The target is a DUF4810 domain-containing protein from Aliiglaciecola litoralis.

Target sequence: MYYWGNYSSTLYHYKKNLTDEKLAEHKKSLLEIITKSNELELNTPPGVYAELGYIYYNAGDFIKAEEYISLEAKTYPESQYFMNQILLKINENK

Starting nanobody, numbered sequentially along the chain: QVQLVETGGGLVQPGGSLRLSCTASGFTSDSPYVTWYRQAPGKQRELVAVIFLFNDSTNYTDSVRGRFTISRDNTKNMVYLQMNSLKPEDTAVYYCNVGSSSSWGQGTQVTVSS

Computed backbone of the complex, before any changes:
């Protein structure tokens, strides 16, 4: 029921090398998953929004980090407790 | 179609320790995070801990923070829950889940009793 695209491949390559290039490839994969999921009328898979939130947080874009963490909590209410903990941390660094 | 197998439960005395293991049977999960839940008799299933596979970030509910540690072994596709300083209130069936999957394993029973 989910479109995962290249998630596993780009995660593997990023975790293996941890370079900015591999991170950018993984981020592009996450964004493609969102776009294709919308086109297919599927929910974005669980955790994809949360990962984007972490990526933007580490890049210093706290507005986008908050937006994506909030989207994860809205889309998957069972994750809300842990997403709220992340939101508190983001707000501490604004 | 991913089936999760929880192991490592048992009977321990208060103050004891156990390590639970979570593995996916068959195809490896592609979910960005793994969550441990627990369910005591007559209660709703509750969150315990989460680990995000992207950056190994972890979080815990207040009742277990400082006593439980979630971790993973990339070489074995295993996720663990190390439970220290166990209390009778920790008695429950423990489940792991990948993301927000509606598919649940049988769980592993943890009983803390003197």
């Amino acid at each position: 029921m989910y479109y995962w695209g290249n998630y596993s491949s780009t995660l593997y390559h990023y975790k293996k090398n941890l370079t900015d290039e591999k991170l950018a490839e993984h981020k592009k994969s996450l964004l493609e998953i969102i776009t294709k999921s919308n086109e297919l009328e599927l929910n974005t898979p669980p955790g994809v929004y949360a990962e984007l939130g972490y990526i933007y947080y580490n890049a210093g874009d706290f507005i986008k980090a908050e937006e994506y963490i909030s989207l994860e909590a809205k889309t998957y209410p069972e994750s809300q407790y842990f997403m709220n903990q992340i939101l508190l941390k983001i707000n501490e660094n604004k | 179609q991913v089936q999760l197998v929880e192991t490592g439960g048992g009977l321990v005395q208060p103050g004891g320790s156990l390590r639970l293991s979570c593995t996916a049977s068959g195809f490896t999960s592609d979910s960005p995070y793994v969550t441990w839940y627990r369910q005591a008799p007559g209660k709703q299933r509750e969150l315990v801990a989460v680990i995000f596979l992207f950056n190994d970030s972890t979080n815990y509910t207040d009742s277990v923070r400082g006593r439980f540690t979630i971790s993973r072994d990339n070489t074995k596709n295993m996720v663990y829950l190390q439970m220290n300083s166990l209390k009778p209130e920790d008695t429950a069936v423990y489940y792991c889940n990948v993301g927000s999957s509606s598919s649940w394993g049988q769980g592993t029973q943890v009983t803390v009793s003197s």

All structures and effects described here are model predictions, with no experimental testing behind them.

## Trial 1: P32D

The nanobody's Pro32, in CDR1, packs against the target's Trp4, Tyr7, Pro46, Gly47 and Glu51. What does P32D do? The variant is predicted to bind far more weakly, and no reliable complex emerges. Aspartate probably fits poorly because it brings a negative charge beside Glu51 and removes a rigid, nonpolar ring.

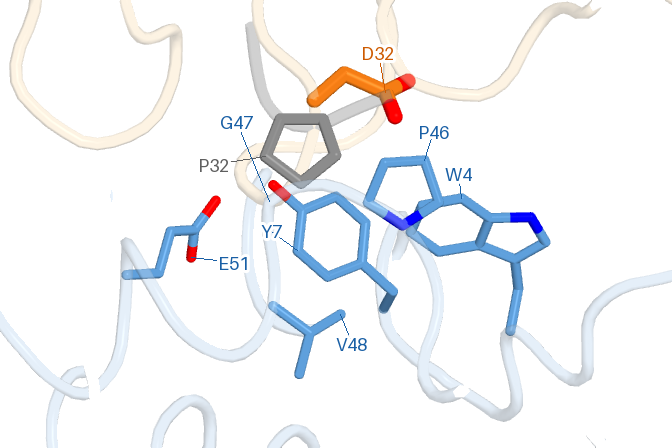
P32D overlaid on the earlier pose near Trp4, Tyr7 and Glu51, with the old side chain gray, the new one orange and target residues blue. Here and below, any dashes link polar atoms that lie close in one sampled model; the discussion ignores those that don't recur across predictions.

## Trial 2: S29V

Can S29V matter, when Ser29 in CDR1 makes no consistent contact with the target? Computed binding goes up, and this design becomes the template for further mutations. Val29 makes no consistent contact either, so the interface does not explain the gain.

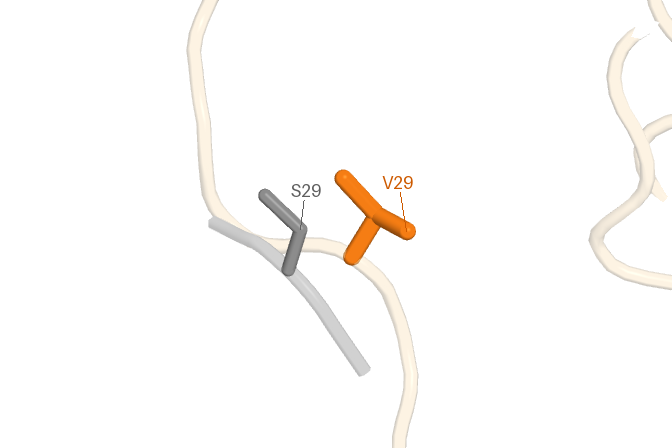
S29V, with no target residue near enough to draw.

## Trial 3: N59D

Asn59, in CDR2, rests against the target's Phe82 and Gln85. How does N59D fare? It is predicted to weaken binding sharply. Asp59 keeps the same neighbors, and the nanobody's Tyr33 even gains a hydrogen bond to target Glu72. The contacts do not account for the loss, though partly burying a charge against Phe82 could be costly.

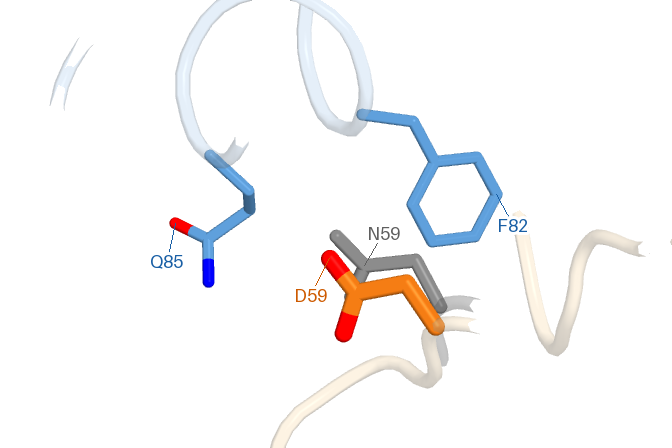
N59D beside the target's Phe82 and Gln85.

## Trial 4: F54L

Phe54, in CDR2, sits among the target's Leu11, Tyr14, Leu23, His26, Glu51 and Ile55, with a backbone hydrogen bond to Lys15. What happens with the smaller side chain of F54L? The design is predicted to bind more tightly and becomes the template.

Leu54 keeps Tyr14, Glu51, Ile55 and the backbone bond. Meanwhile, the nanobody's Leu53 picks up target Leu11, and its Asp30 hydrogen-bonds to target Ser8. Leucine may fill this largely hydrophobic pocket with less crowding, letting nearby residues settle.

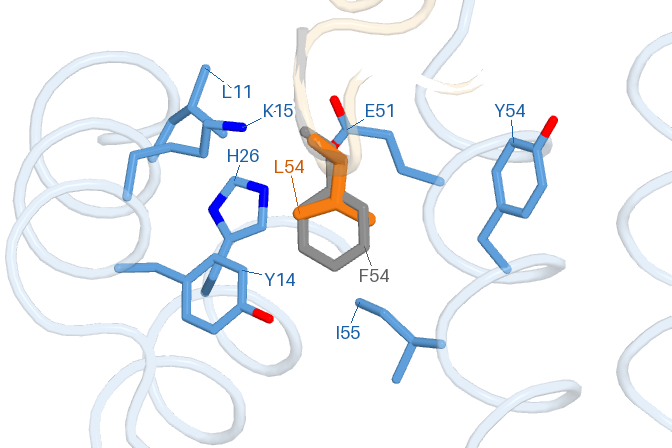
F54L among the target's Leu11, Tyr14, Lys15, His26, Glu51 and Ile55.

## Trial 5: P32S and L54I

In the template, Pro32 touches the target's Trp4, Tyr7, Gly47 and Glu51, while Leu54 occupies the Tyr14 pocket. What do P32S and L54I do together? Computed binding goes down. Ser32 hydrogen-bonds to the backbone of Gly47 but loses Trp4. Ile54 adds target Leu11 and His26, while the nanobody's Leu53 loses Leu11. Either mutation could be responsible.

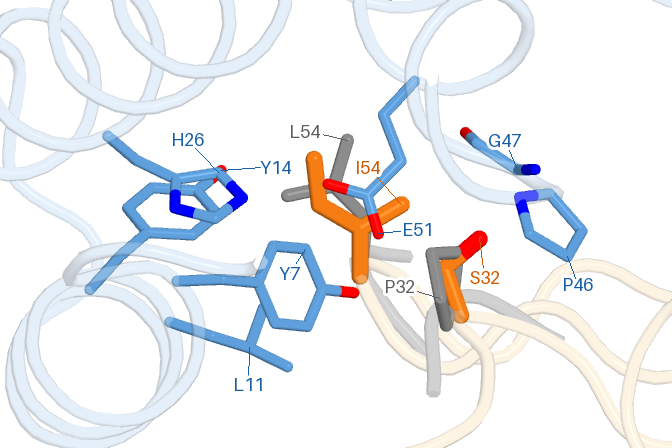
P32S and L54I with the target's Tyr7, Leu11, Tyr14, His26, Gly47 and Glu51.

## Trial 6: Y33H

Tyr33, in CDR1, lies against the target's Pro46 and Gly47. How does a different ring, Y33H, compare? The variant is predicted to bind more weakly. His33 only grazes those residues and Glu72, suggesting that the smaller, more polar ring covers this loop less well.

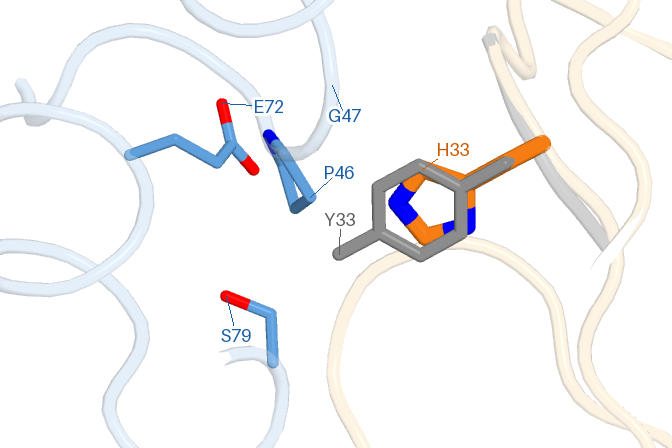
Y33H near the target's Pro46, Gly47 and Glu72.

## Trial 7: F52L

Phe52, in CDR2, packs against the target's Tyr54, Met83 and Ile86. What is the effect of F52L? Computed binding drops steeply. Leu52 reaches only Tyr54, and the nanobody's Ser57 loses its hydrogen bond to that tyrosine. Unlike position 54, this site seems to need the reach of an aromatic ring.

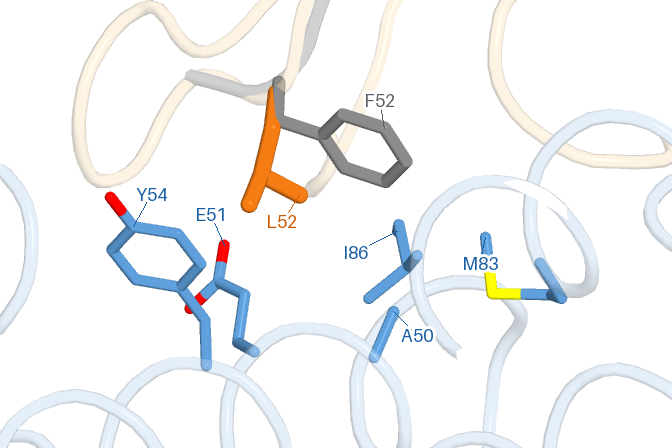
F52L beside the target's Tyr54, Met83 and Ile86.

## Trial 8: P32A and S57T

Pro32 sits by the target's Trp4 and Tyr7, and Ser57 both packs against and hydrogen-bonds to target Tyr54. Where do P32A and S57T lead? The pair is predicted to weaken binding. Ala32 loses Trp4, Thr57 keeps the packing without the hydrogen bond, and the nanobody's Phe52 loses target Ile86. The shorter reach of alanine may contribute, but the mutations cannot be separated.

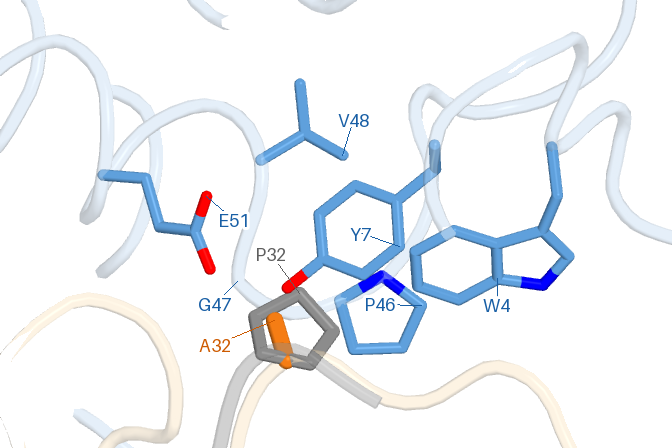
P32A among the target's Trp4, Tyr7, Gly47 and Glu51.

## Trial 9: G99S and S100G

In CDR3, Gly99 brushes the target's Pro46, while Ser100 packs against Pro46 and Tyr76. What if they trade places through G99S and S100G? Computed binding is essentially unchanged, and the template stays. Ser99 now packs against Pro46, while Gly100 only skims Pro46 and target Tyr2, so one serine may simply substitute for the other.

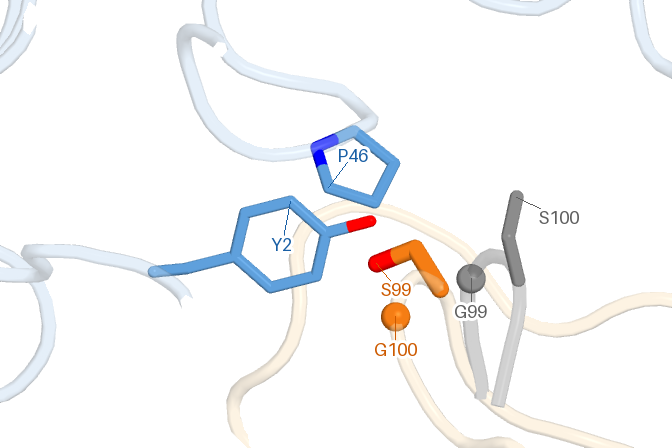
G99S and S100G near the target's Tyr2 and Pro46, with the earlier nanobody overlaid on the new pose.

## Trial 10: N55I

Asn55, in CDR2, makes only glancing contact with the target's Lys15 and Tyr54. What comes of a hydrophobic replacement, N55I? The design is predicted to bind much more weakly. Ile55 packs against target Tyr54, while the nanobody's Leu53 loses target Leu11. These shifts hardly explain so large a loss. Asparagine may support a turn that branched isoleucine adopts poorly.

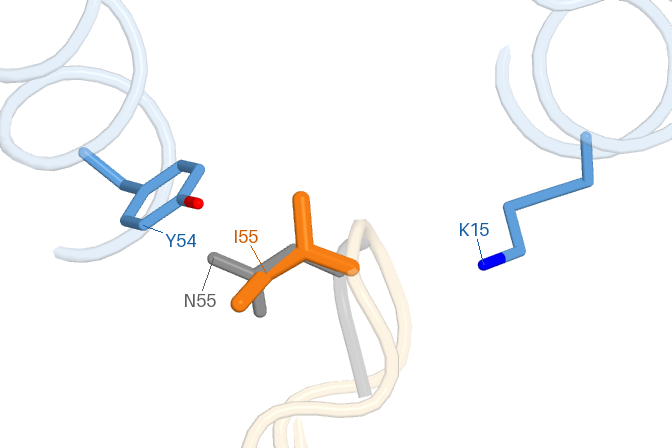
N55I beside the target's Lys15 and Tyr54.

## Trial 11: Y33W and L54E

Tyr33 covers the target's Pro46 and Gly47, and Leu54 contacts its Tyr14, Glu51 and Ile55. How do Y33W and L54E fare? Computed binding falls a long way, with no dependable pose. Glutamate would put a charge in a largely hydrophobic pocket beside Glu51, a plausible cause, though tryptophan's own effect is unknown.

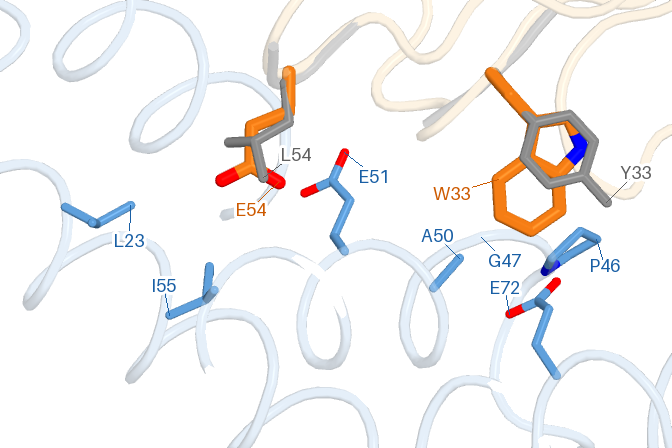
Y33W and L54E overlaid on the earlier pose, near the target's Pro46, Gly47, Glu51 and Ile55.

## Trial 12: P32K

Pro32's target neighbors include Trp4, Tyr7 and the acidic Glu51. What does a positive charge, P32K, do here? It is predicted to weaken binding severely, leaving the complex uncertain. Since both aspartate and lysine fare badly, the site probably favors proline's compact, nonpolar shape over either charge.

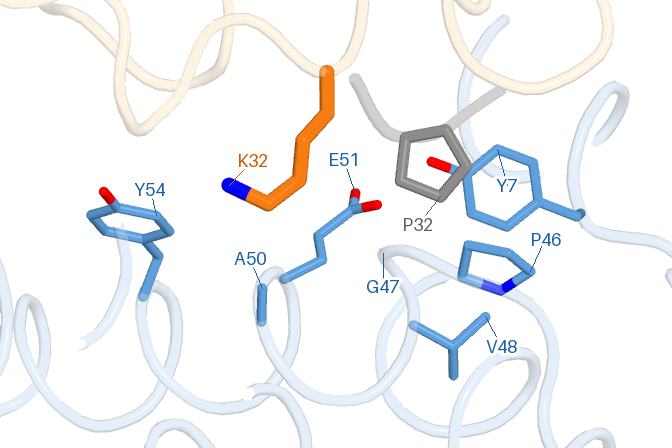
P32K near the target's Tyr7, Pro46, Gly47 and Glu51.

## Trial 13: D30L and L54Y

Asp30 packs against and hydrogen-bonds to the target's Ser8, and Leu54 sits in the Tyr14 pocket. What follows from D30L and L54Y? The variant is predicted to bind far more weakly, and its placement is unreliable. Leucine cannot make aspartate's side-chain hydrogen bond, and tyrosine may crowd the pocket. Either could explain the result.

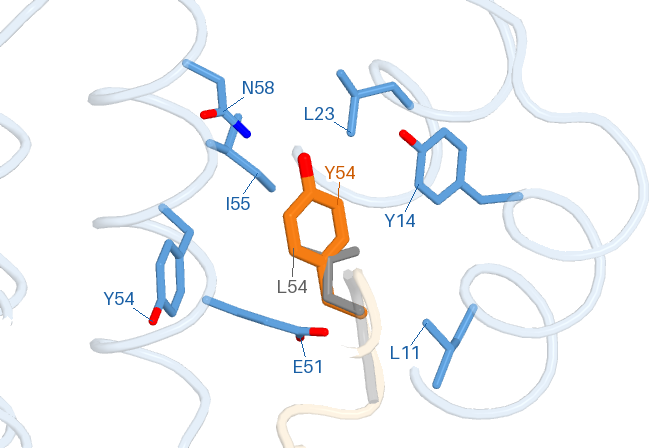
L54Y among the target's Leu11, Tyr14, Leu23, Glu51 and Ile55.

## Trial 14: L54E and G99M

Leu54 contacts the target's Tyr14, Glu51 and Ile55, while Gly99 just reaches its Pro46. What about L54E with G99M? Computed binding plunges, and no trustworthy complex forms. Glutamate at 54 has now accompanied this result with different partner mutations, which makes it the likelier cause without clearing methionine.

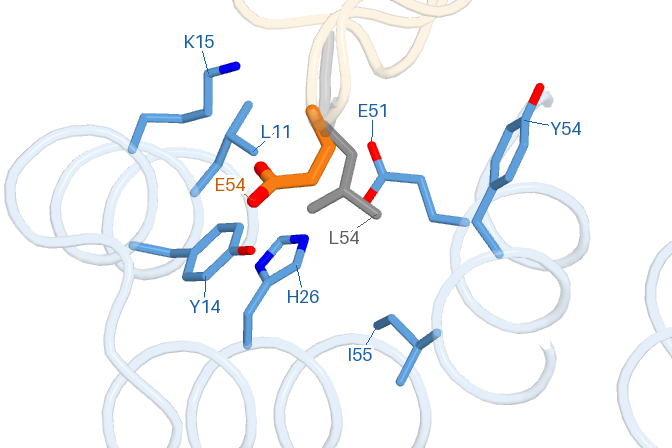
L54E overlaid on the earlier pose, among the target's Tyr14, Lys15, Glu51 and Ile55.

## Trial 15: S31Q and S57A

Ser31 grazes the target's Tyr7, and Ser57 packs against and hydrogen-bonds to target Tyr54. What do S31Q and S57A bring? Together they are predicted to strengthen binding, and both enter the template.

Gln31 reaches target Trp4, and Ala57 still packs against Tyr54. The nanobody's Phe52 adds target Ala50, and its Asp62 gains a backbone hydrogen bond to target Tyr81, although that bond also appears in less favorable variants. Neither mutation can take sole credit, but serine's hydrogen bond at 57 seems dispensable.

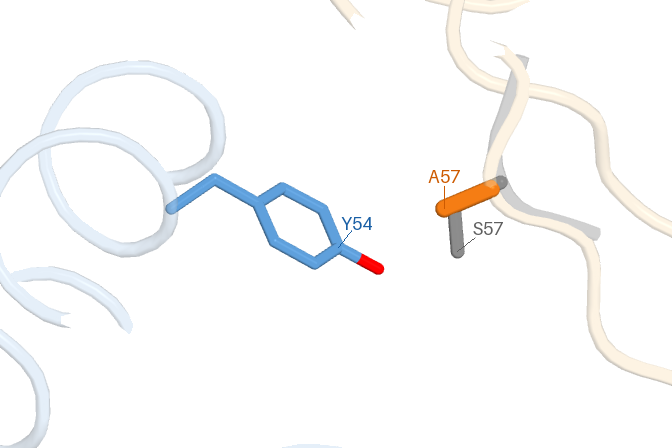
S57A beside the target's Tyr54.

## Trial 16: T35S and L54G

Thr35 lightly touches the target's Phe82, and Leu54 fills the Tyr14 pocket. What happens when T35S and L54G trim both? Computed binding goes down sharply, and the nanobody docks differently. Ser35 now brushes target Leu11, while Gly54 skims Glu78, Ser79, Phe82 and Met83. Removing leucine probably takes away an anchor, though T35S may contribute.

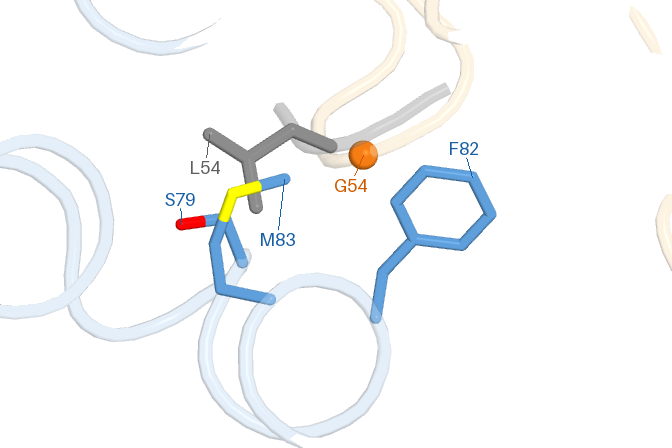
L54G near the target's Ser79, Phe82 and Met83, with the earlier nanobody overlaid on the new pose.

## Trial 17: P32M and G99I

Pro32 contacts the target's Trp4, Tyr7, Gly47 and Glu51, and Gly99 sits at the edge of its Pro46. How do the larger side chains of P32M and G99I perform? The design is predicted to bind much more weakly. Yet Met32 adds target Pro46 and Val48, and Ile99 packs against Tyr76 and Glu78. The extra contacts do not explain the loss, which may reflect strain from replacing proline or glycine in these loops.

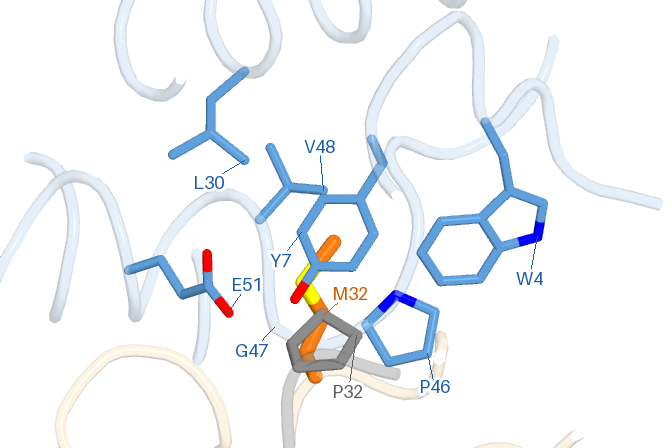
P32M among the target's Trp4, Tyr7, Pro46, Gly47, Val48 and Glu51.

## Trial 18: T35D and L53Y

Thr35 brushes the target's Phe82, and Leu53 makes a backbone hydrogen bond to its Lys15. What is the result of T35D and L53Y? The pair is predicted to weaken binding greatly, and the pose changes. Asp35 forms a salt bridge with Lys15, while Tyr53 ends up grazing Phe82. The new salt bridge apparently cannot make up for the original arrangement, and either mutation could drive the shift.

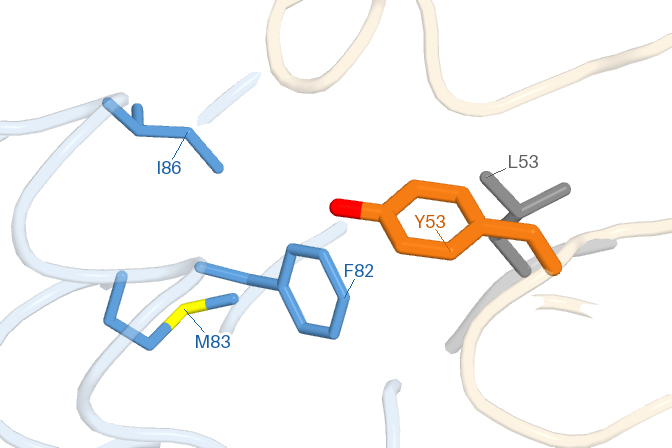
L53Y near the target's Phe82, Met83 and Ile86, with the earlier nanobody overlaid on the new pose.

## What the target wants

The best design is the template from trial 15, carrying S29V, S31Q, F54L and S57A. It is predicted to bind far more tightly than the starting nanobody, with a confidently modelled interface.

Final sequence: QVQLVETGGGLVQPGGSLRLSCTASGFTVDQPYVTWYRQAPGKQRELVAVIFLLNDATNYTDSVRGRFTISRDNTKNMVYLQMNSLKPEDTAVYYCNVGSSSSWGQGTQVTVSS

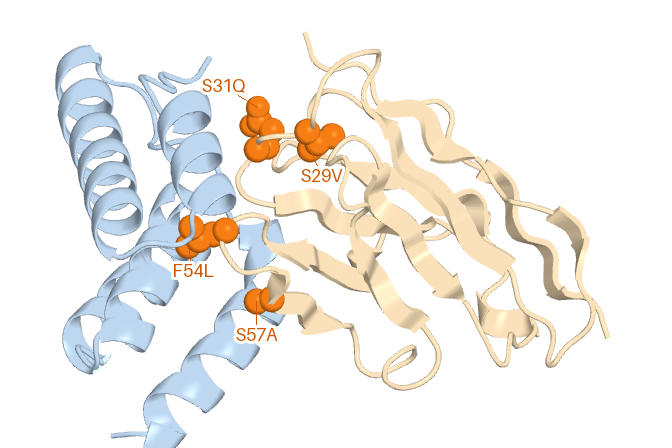
The final complex, with the target pale blue, the nanobody pale orange and the changed side chains as orange spheres.

The predictions favor an interface carried by CDR2 and CDR1. In CDR2, they prefer leucine at 54 for the pocket by the target's Tyr14 and Ile55, aromatic Phe52 against target Tyr54 and Ile86, and asparagine at 55 and 59. The target's Lys15 is held by the backbones of Leu53 and Leu54 and by a salt bridge from Asp56, which no trial changes. The nanobody's Leu47 and Val50, also unvaried, cover target Phe82.

In CDR1, the predictions favor compact, rigid Pro32 against the target's Trp4 and Tyr7, and Tyr33 over its Pro46 and Gly47. Val29 helps for reasons the contacts do not show, and Gln31 and Ala57 are supported as a pair.

The predictions argue against charges at nanobody positions 32 and 59, smaller side chains at 33 and 52, and isoleucine at 55. Glutamate, glycine or tyrosine at 54 and bulk at 99 also look risky, although each appears only alongside another mutation. Added contacts alone are a poor guide to predicted binding on this target.